The target is a toxin from Syntrophomonadaceae, possibly a single domain of a larger protein. Its binding site is mostly loop, with some strand and a little helix, and it combines nonpolar and aromatic side chains with both acidic and basic ones.

Target sequence: MADGEVRPRSEVISYLQDIHAKLMLDKINNLIIWPRADRKNERCMEELGLRHNDVADILQSLDEKHYHETVPDFDFPGERLWVFLYQYYEHVLYIKIKLRARVICVSFHGNEYED

Starting design, a 94-residue minibinder: HRRRRERNERLRNQIAQLLEMLDHMRPPFERGRGPDFNIDAFVNALDISPEDARRLRALVNRFFADVRRTGDFDRDFERLRRELEEFLREIIAQ

A model of the two together, with the target as the first chain:
Amino acid sequence: MADGEVRPRSEVISYLQDIHAKLMLDKINNLIIWPRADRKNERCMEELGLRHNDVADILQSLDEKHYHETVPDFDFPGERLWVFLYQYYEHVLYIKIKLRARVICVSFHGNEYED
Amino acid sequence: HRRRRERNERLRNQIAQLLEMLDHMRPPFERGRGPDFNIDAFVNALDISPEDARRLRALVNRFFADVRRTGDFDRDFERLRRELEEFLREIIAQ
Repeated sequence: MADGEVRPRSEVISYLQDIHAKLMLDKINNLIIWPRADRKNERCMEELGLRHNDVADILQSLDEKHYHETVPDFDFPGERLWVFLYQYYEHVLYIKIKLRARVICVSFHGNEYED
Repeated sequence: HRRRRERNERLRNQIAQLLEMLDHMRPPFERGRGPDFNIDAFVNALDISPEDARRLRALVNRFFADVRRTGDFDRDFERLRRELEEFLREIIAQ
């Protein structure tokens, strides 16, 4: 069963450029770290001692080598969620983002957890 | 002066983020799913009094309950938008 698809490298680079541009303008106000009901993002940040701006810095450091896959946003046909895997010390972080008026970080947690 | 102005601007931005997040939940609600949203995590990041925090939680929780009861996300969201704008105006005026 296919989980997601891999987009062309040039598309990933272009998408990351758009993400980085938003964060360069305002790391605080242009990043939403989704406060999920299951608290996965919040717990990950607490466990790792990361604040909002630390997450923004990690997103700024993403490049195409961190790219894993792109999945459809079933709630918004035609929109996509972009998945990155990021090594942070001994942890592999599962990072899932989409771009709207702001950068929306839907997932920011250990890769071992179900999204 | 400066500290209050900065705090008020941050609050304006945080309320705008809240509205964007709530609007983003429109399709899940229309599909009958509950909210994937932790209001306490959001409210705890705001520089507001415990009383104002309770008021904000009540507004958002009432919105979730209203949408579930009425199924009219747009009407209930527009009402919440007005309530949040009024809430913001009140706490900035203090």

All structures and outcomes here were predicted computationally, and none was tested by experiment.

The binder met the site with its first helix and the loop after it. Substitutions were made in the binder, each set on the working design, meaning the best found up to that point.

## Design 1

Met21Lys, Pro27Tyr and Asn38Trp together brought a large predicted loss. Met21 had rested against the target's Ile32, Trp34 and Pro35, Pro27 against its Asp75 and Phe76, and Asn38 against Pro35. The variant had no reliable pose, though a charge on the nonpolar patch and bulky rings at the other positions were plausible liabilities.

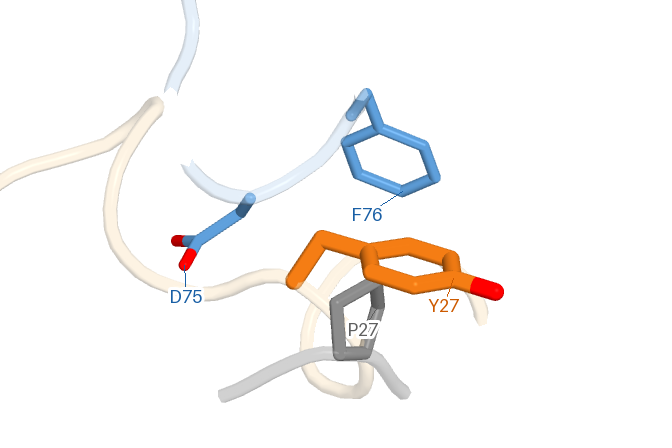
Pro27Tyr laid onto the earlier pose beside target Asp75 and Phe76, with the old side chain gray, the new one orange and target residues blue. These views use one predicted model apiece and draw its polar contacts as dashes; the text goes by what most predictions agree on, which may be fewer bonds.

## Design 2

With Met25Phe, Pro28Gly and Phe37Arg, the design ranked far worse. The original residues had touched the target's Trp34, Asp75 and Pro35, respectively. Glycine may have loosened the first helix, and arginine was probably a poor partner for a proline ring, but the complex was too uncertain to say.

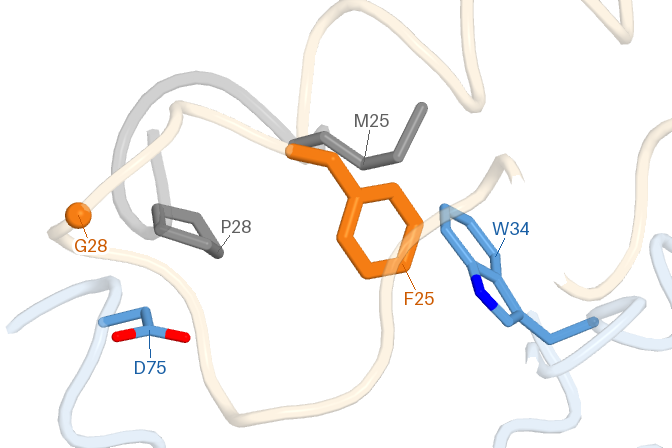
Met25Phe and Pro28Gly laid onto the earlier pose, with target Trp34 and Asp75.

## Design 3

After Pro27Val, Asn38Gln and Ala41Lys, the modelled interface deteriorated sharply, leaving no trustworthy pose. Asn38 had made a backbone hydrogen bond to target Pro35, which a new side chain could disturb only indirectly. Ala41, in the second helix, had just grazed the target's Pro35 and Glu42. Lysine there might have been repelled by target Arg39.

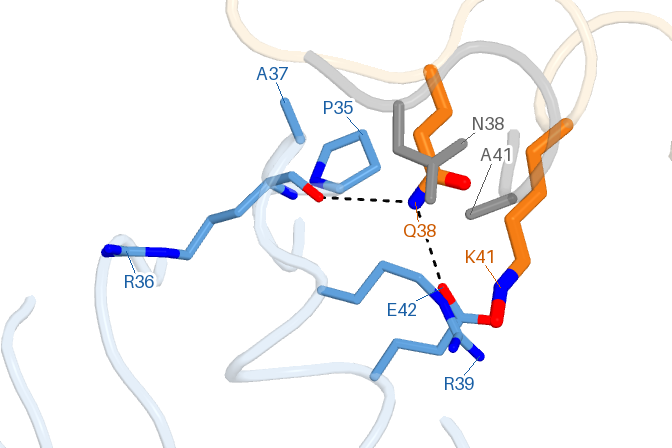
Asn38Gln and Ala41Lys, with target Pro35, Arg36, Ala37, Arg39 and Glu42.

## Design 4

Glu20Ser with Ala41Lys ranked far worse. Glu20 had lain against target Ile32 and formed a salt bridge with target Arg102, and serine lacks both the reach and the charge for that role. The binder could not be placed with confidence, and either substitution may have been responsible.

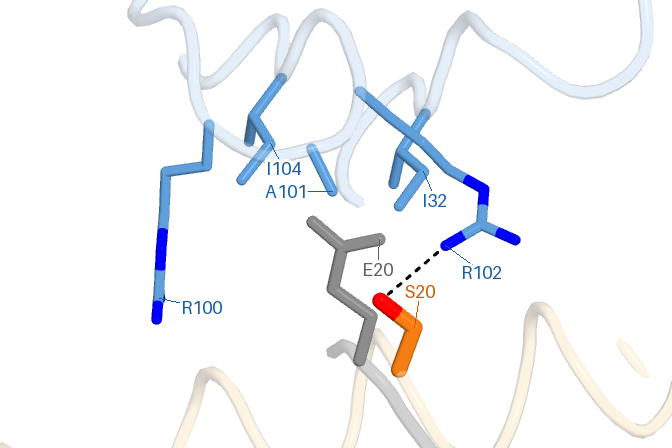
Glu20Ser, with target Ile32, Arg100, Ala101, Arg102 and Ile104.

## Design 5

Met25Val and Glu90Asp left the ranking essentially unchanged and were not kept. Valine still touched target Trp34, suggesting that a smaller nonpolar side chain could serve, while position 90 lay outside the interface. Glu20 gained contacts with the target's Ala101 and Arg102, but Pro27 lost its hold on target Asp75 and Phe76.

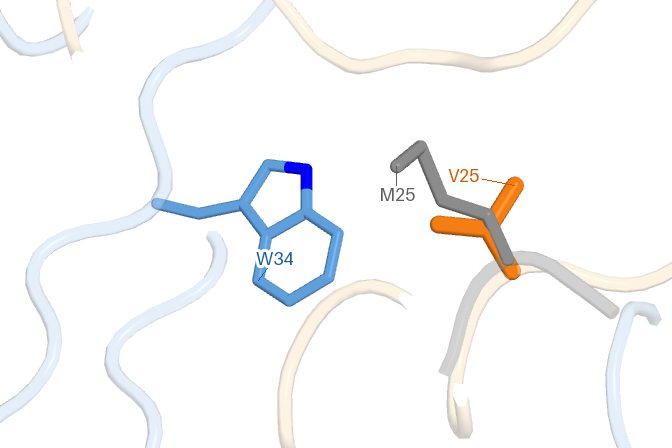
Met25Val beside target Trp34.

## Design 6

Asp52Ser made no appreciable difference to the prediction and was set aside. Neither side chain, in the third helix, had steady contact with the target.

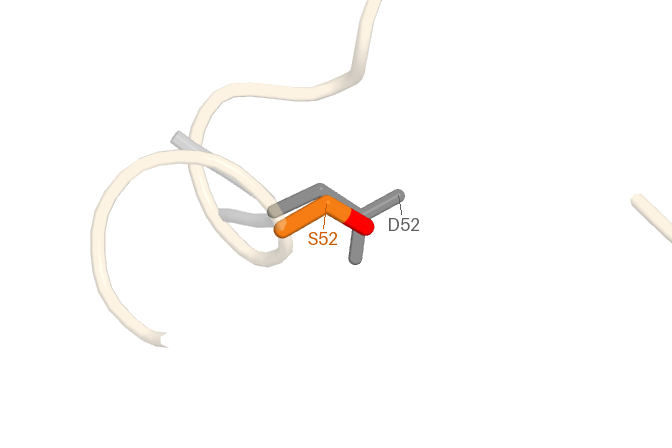
Asp52Ser, with no target residue close enough to draw.

## Design 7

The loop substitutions Asp36Asn and Phe37Trp ranked about level, so the starting sequence remained the working design. Asn36 kept the backbone hydrogen bond to target Trp34 but gave up aspartate's contacts with the target's Arg36 and Ala37. Tryptophan covered target Pro35 as phenylalanine had, consistent with the tendency of aromatic rings to stack on proline.

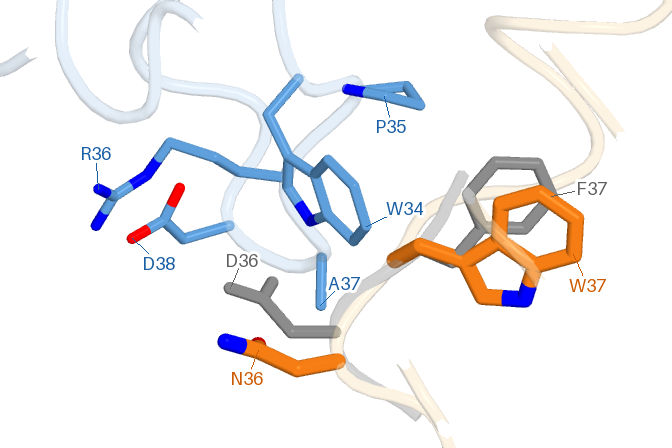
Asp36Asn and Phe37Trp, with the target stretch from Trp34 to Asp38.

## Design 8

His24Glu alone improved the modelled interface and became the working design. Histidine, in the first helix, had sat among the target's Trp34, Phe76, Lys98 and Arg100. Glutamate retained those neighbours, reached target Ile104 and formed salt bridges with Lys98 and Arg100. The gain most likely came from placing a negative charge beside these basic residues without sacrificing packing.

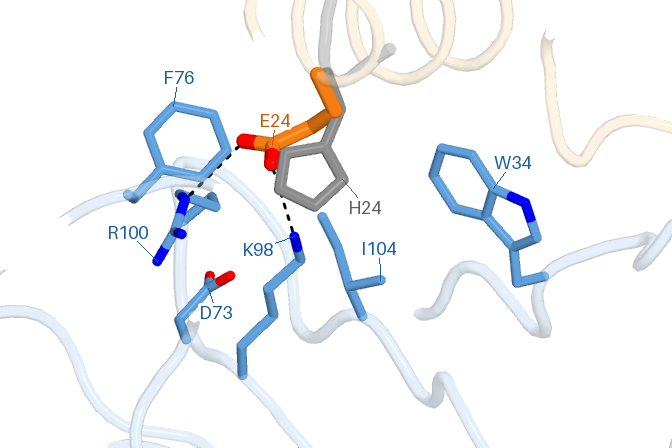
His24Glu among target Trp34, Asp73, Phe76, Lys98, Arg100 and Ile104.

## Design 9

A large predicted loss followed Gln17Leu, Met21Thr and Asn38Glu. Gln17 had hydrogen-bonded to the target backbone around Asn29, which leucine's side chain cannot do, and threonine offered less nonpolar surface than methionine. No dependable pose emerged to separate these effects from the new charge at position 38.

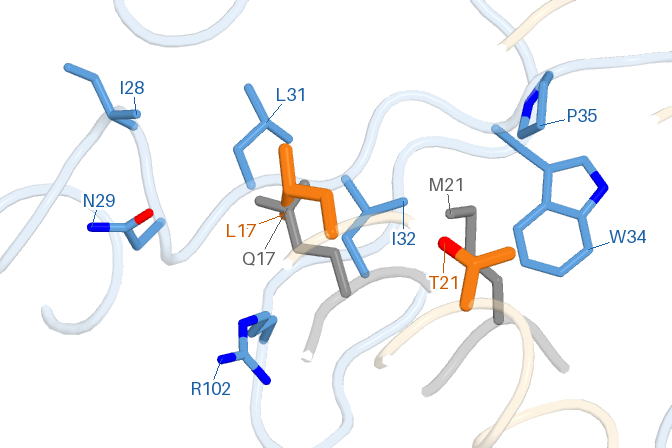
Gln17Leu and Met21Thr, with target Ile28, Asn29, Leu31, Ile32, Trp34, Pro35 and Arg102.

## Design 10

Glu20Trp and Glu24Met ranked worse. Tryptophan spread over the target's Ile32, Arg100, Arg102 and Ile104, and methionine preserved most of the packing at position 24. However, the salt bridges to target Lys98, Arg100 and Arg102 all disappeared. Nonpolar contact apparently could not replace charge pairing on this basic surface.

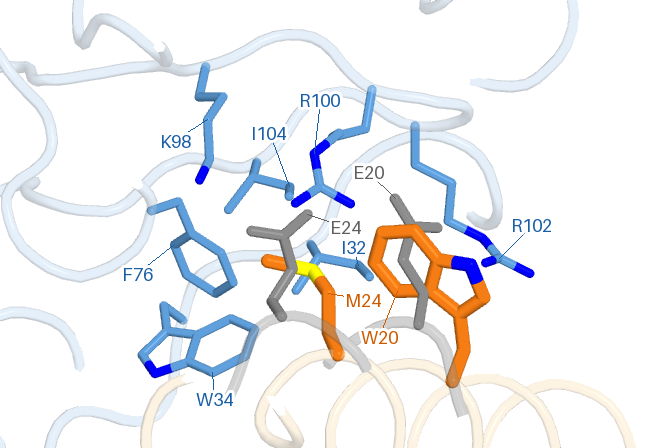
Glu20Trp and Glu24Met, with target Ile32, Trp34, Phe76, Lys98, Arg100, Arg102 and Ile104.

## Design 11

With Asp36Glu and Ala41Val, the modelled interface deteriorated. Valine made fuller contact than alanine, reaching the target's Pro35, Arg39 and Glu42. Glu36 kept the backbone bond to target Trp34 but lost the contacts with target Arg36 and Ala37. Asparagine had shed those same contacts in design 7 without an overall penalty, so their loss alone was not a sufficient explanation.

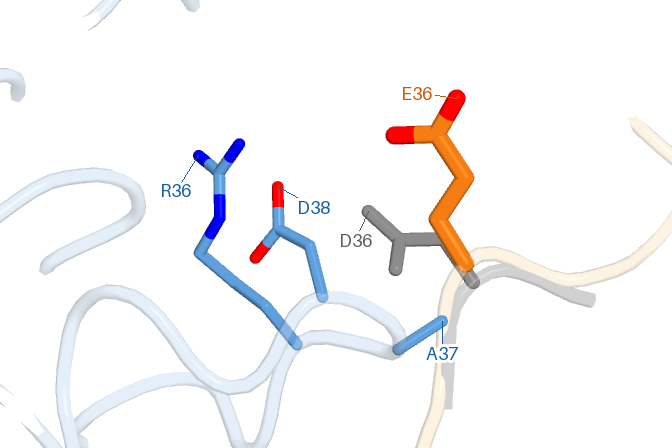
Asp36Glu, with target Arg36, Ala37 and Asp38.

## Design 12

Arg10Gln and Asp23Glu produced a predicted gain, and both were carried forward. Neither position touched the target steadily before or after, so the contacts did not account for it. Glutamate favors helices more than aspartate does, which may have steadied the first helix.

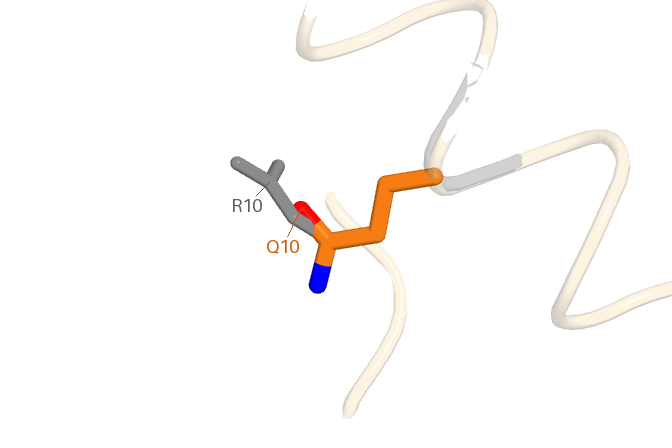
Arg10Gln, with no target residue near enough to draw.

## Design 13

The pair Met21Ile and Phe37Leu ranked worse. Isoleucine still met the target's Ile32, Trp34 and Pro35, and leucine still met Pro35. Since the partners were unchanged, any cost may have lain in how closely the new shapes fitted.

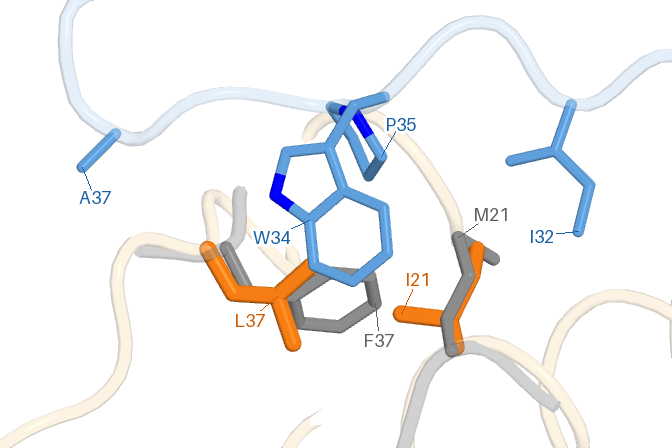
Met21Ile and Phe37Leu, with target Ile32, Trp34, Pro35 and Ala37.

## Design 14

Phe37Leu, Ala41Val and Ile91Ala gave neither gain nor loss in the prediction and were not retained. Leu37 only brushed the target's Trp34, Pro35 and Ala37, while Val41 again settled against its Pro35, Arg39 and Glu42. The fuller contact may have offset the thinner one. Position 91 was away from the interface.

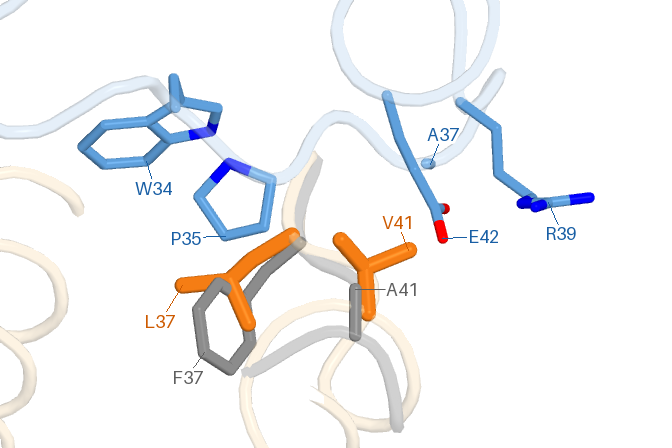
Phe37Leu and Ala41Val, with target Trp34, Pro35, Ala37, Arg39 and Glu42.

## Design 15

On its own, Met21Ile caused a predicted loss, so it could have accounted for the result of design 13. The contacts with target Ile32, Trp34 and Pro35 persisted. Methionine's flexible, unbranched chain probably fitted this patch better than isoleucine, which branches next to the backbone.

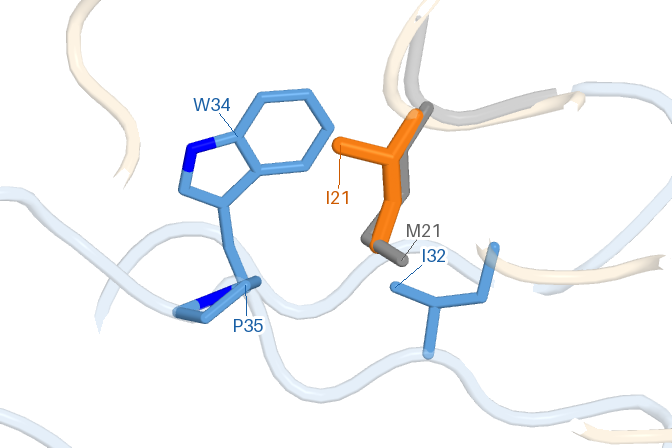
Met21Ile against target Ile32, Trp34 and Pro35.

## Design 16

Pro28Arg, Ala41Val and Val43Ala improved the modelled interface, and all three entered the working design. Arg28 lay against target Asp75 as proline had, adding a complementary charge though no salt bridge. Val41 packed against the target's Pro35, Arg39 and Glu42, and position 43 made no steady contact. Glu24 also came near the like-charged target Asp73. No single substitution could be credited, particularly as Val41 had appeared earlier without a net gain.

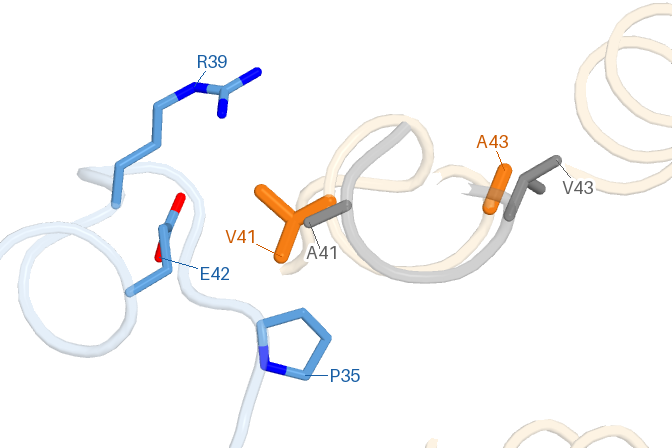
Ala41Val and Val43Ala, with target Pro35, Arg39 and Glu42.

## Design 17

With Met21Val, Arg31Tyr and Arg33Val, the design ranked worse. Val21 no longer reached target Ile32. Both arginines had formed salt bridges with target Asp75, whereas Tyr31 lay against target Pro77 and Val33 had no steady partner. The binder shifted, and Asn13 and Gln17 lost their hydrogen bonds to target Asn29. Shorter reach and lost charge pairing may both have contributed.

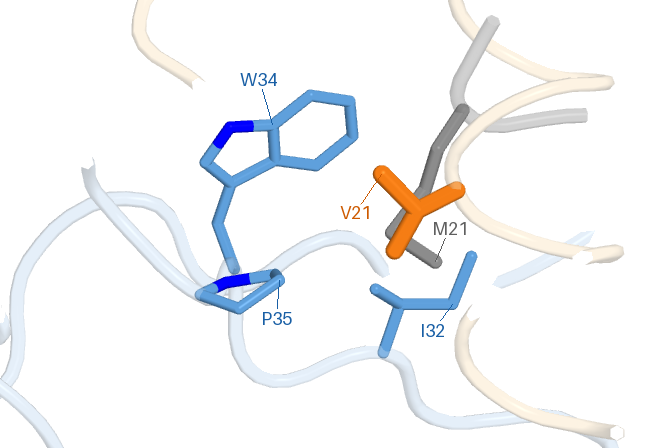
Met21Val, with target Ile32, Trp34 and Pro35.

## Design 18

Asp36Glu, Asp40Asn and Phe42Ala led to a large predicted loss. Glu36 again lacked the hydrogen bond to the backbone of target Ala37. Position 40 made no steady contact, and Ala42 touched target Pro35, which phenylalanine had only skimmed. These modest changes did not explain the size of the loss, but removing a large ring may have weakened the binder's own core.

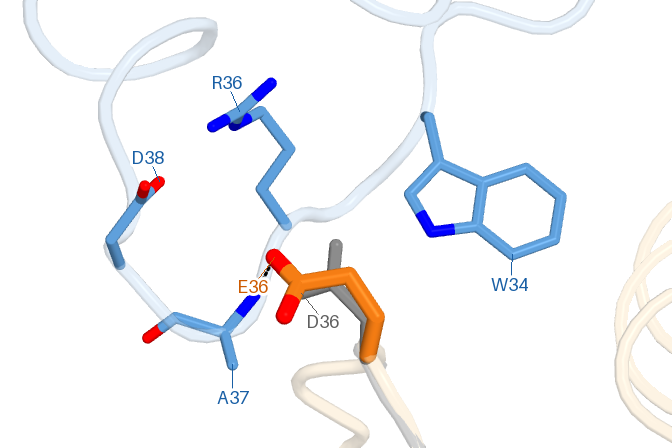
Asp36Glu, with target Trp34, Arg36, Ala37 and Asp38.

## What the predictions favored

Design 16 was the best overall, ranking far better than the start with a confidently modelled interface. It carried Arg10Gln, Asp23Glu, His24Glu, Pro28Arg, Ala41Val and Val43Ala.

Its sequence: HRRRRERNEQLRNQIAQLLEMLEEMRPRFERGRGPDFNIDVFANALDISPEDARRLRALVNRFFADVRRTGDFDRDFERLRRELEEFLREIIAQ

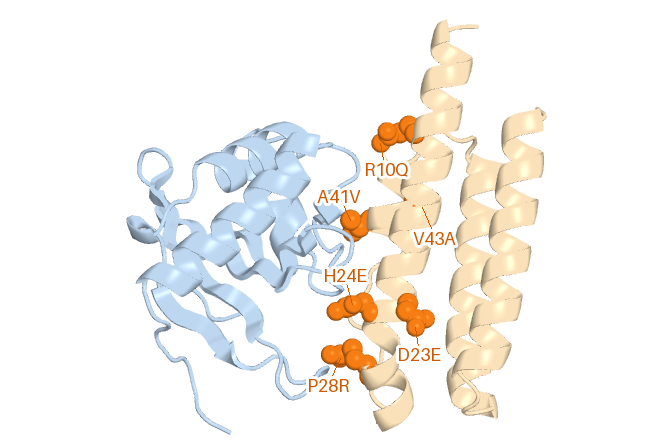
The whole final complex, with the target pale blue, the binder pale orange and side chains that differ from the start as orange spheres.

The predictions favored a nonpolar center flanked by matched charges. At the center, binder Met21 covered the target's Ile32, Trp34 and Pro35, and no design that replaced it held its rank. Position 25 accepted methionine or valine against target Trp34. Around target Pro35, the models supported an aromatic ring at position 37 and accommodated valine at 41.

The target's Lys98, Arg100 and Arg102 called for acidic partners at binder positions 20 and 24, with Glu24 the clearest individual gain. Target Asp75 was paired with binder Arg31 and Arg33, with Arg28 alongside. Asn13 and Gln17 supplied hydrogen bonds at target Asn29, while Asp36 and Asn38 bonded to the target backbone from Trp34 to Ala37.

The predictions argued against branched or polar replacements for Met21 and against removing the charges that faced either flank. On weaker evidence, drawn only from combined substitutions, they also disfavored glutamate at 36, lysine at 41, alanine at 42 and replacing Pro27 or Asn38.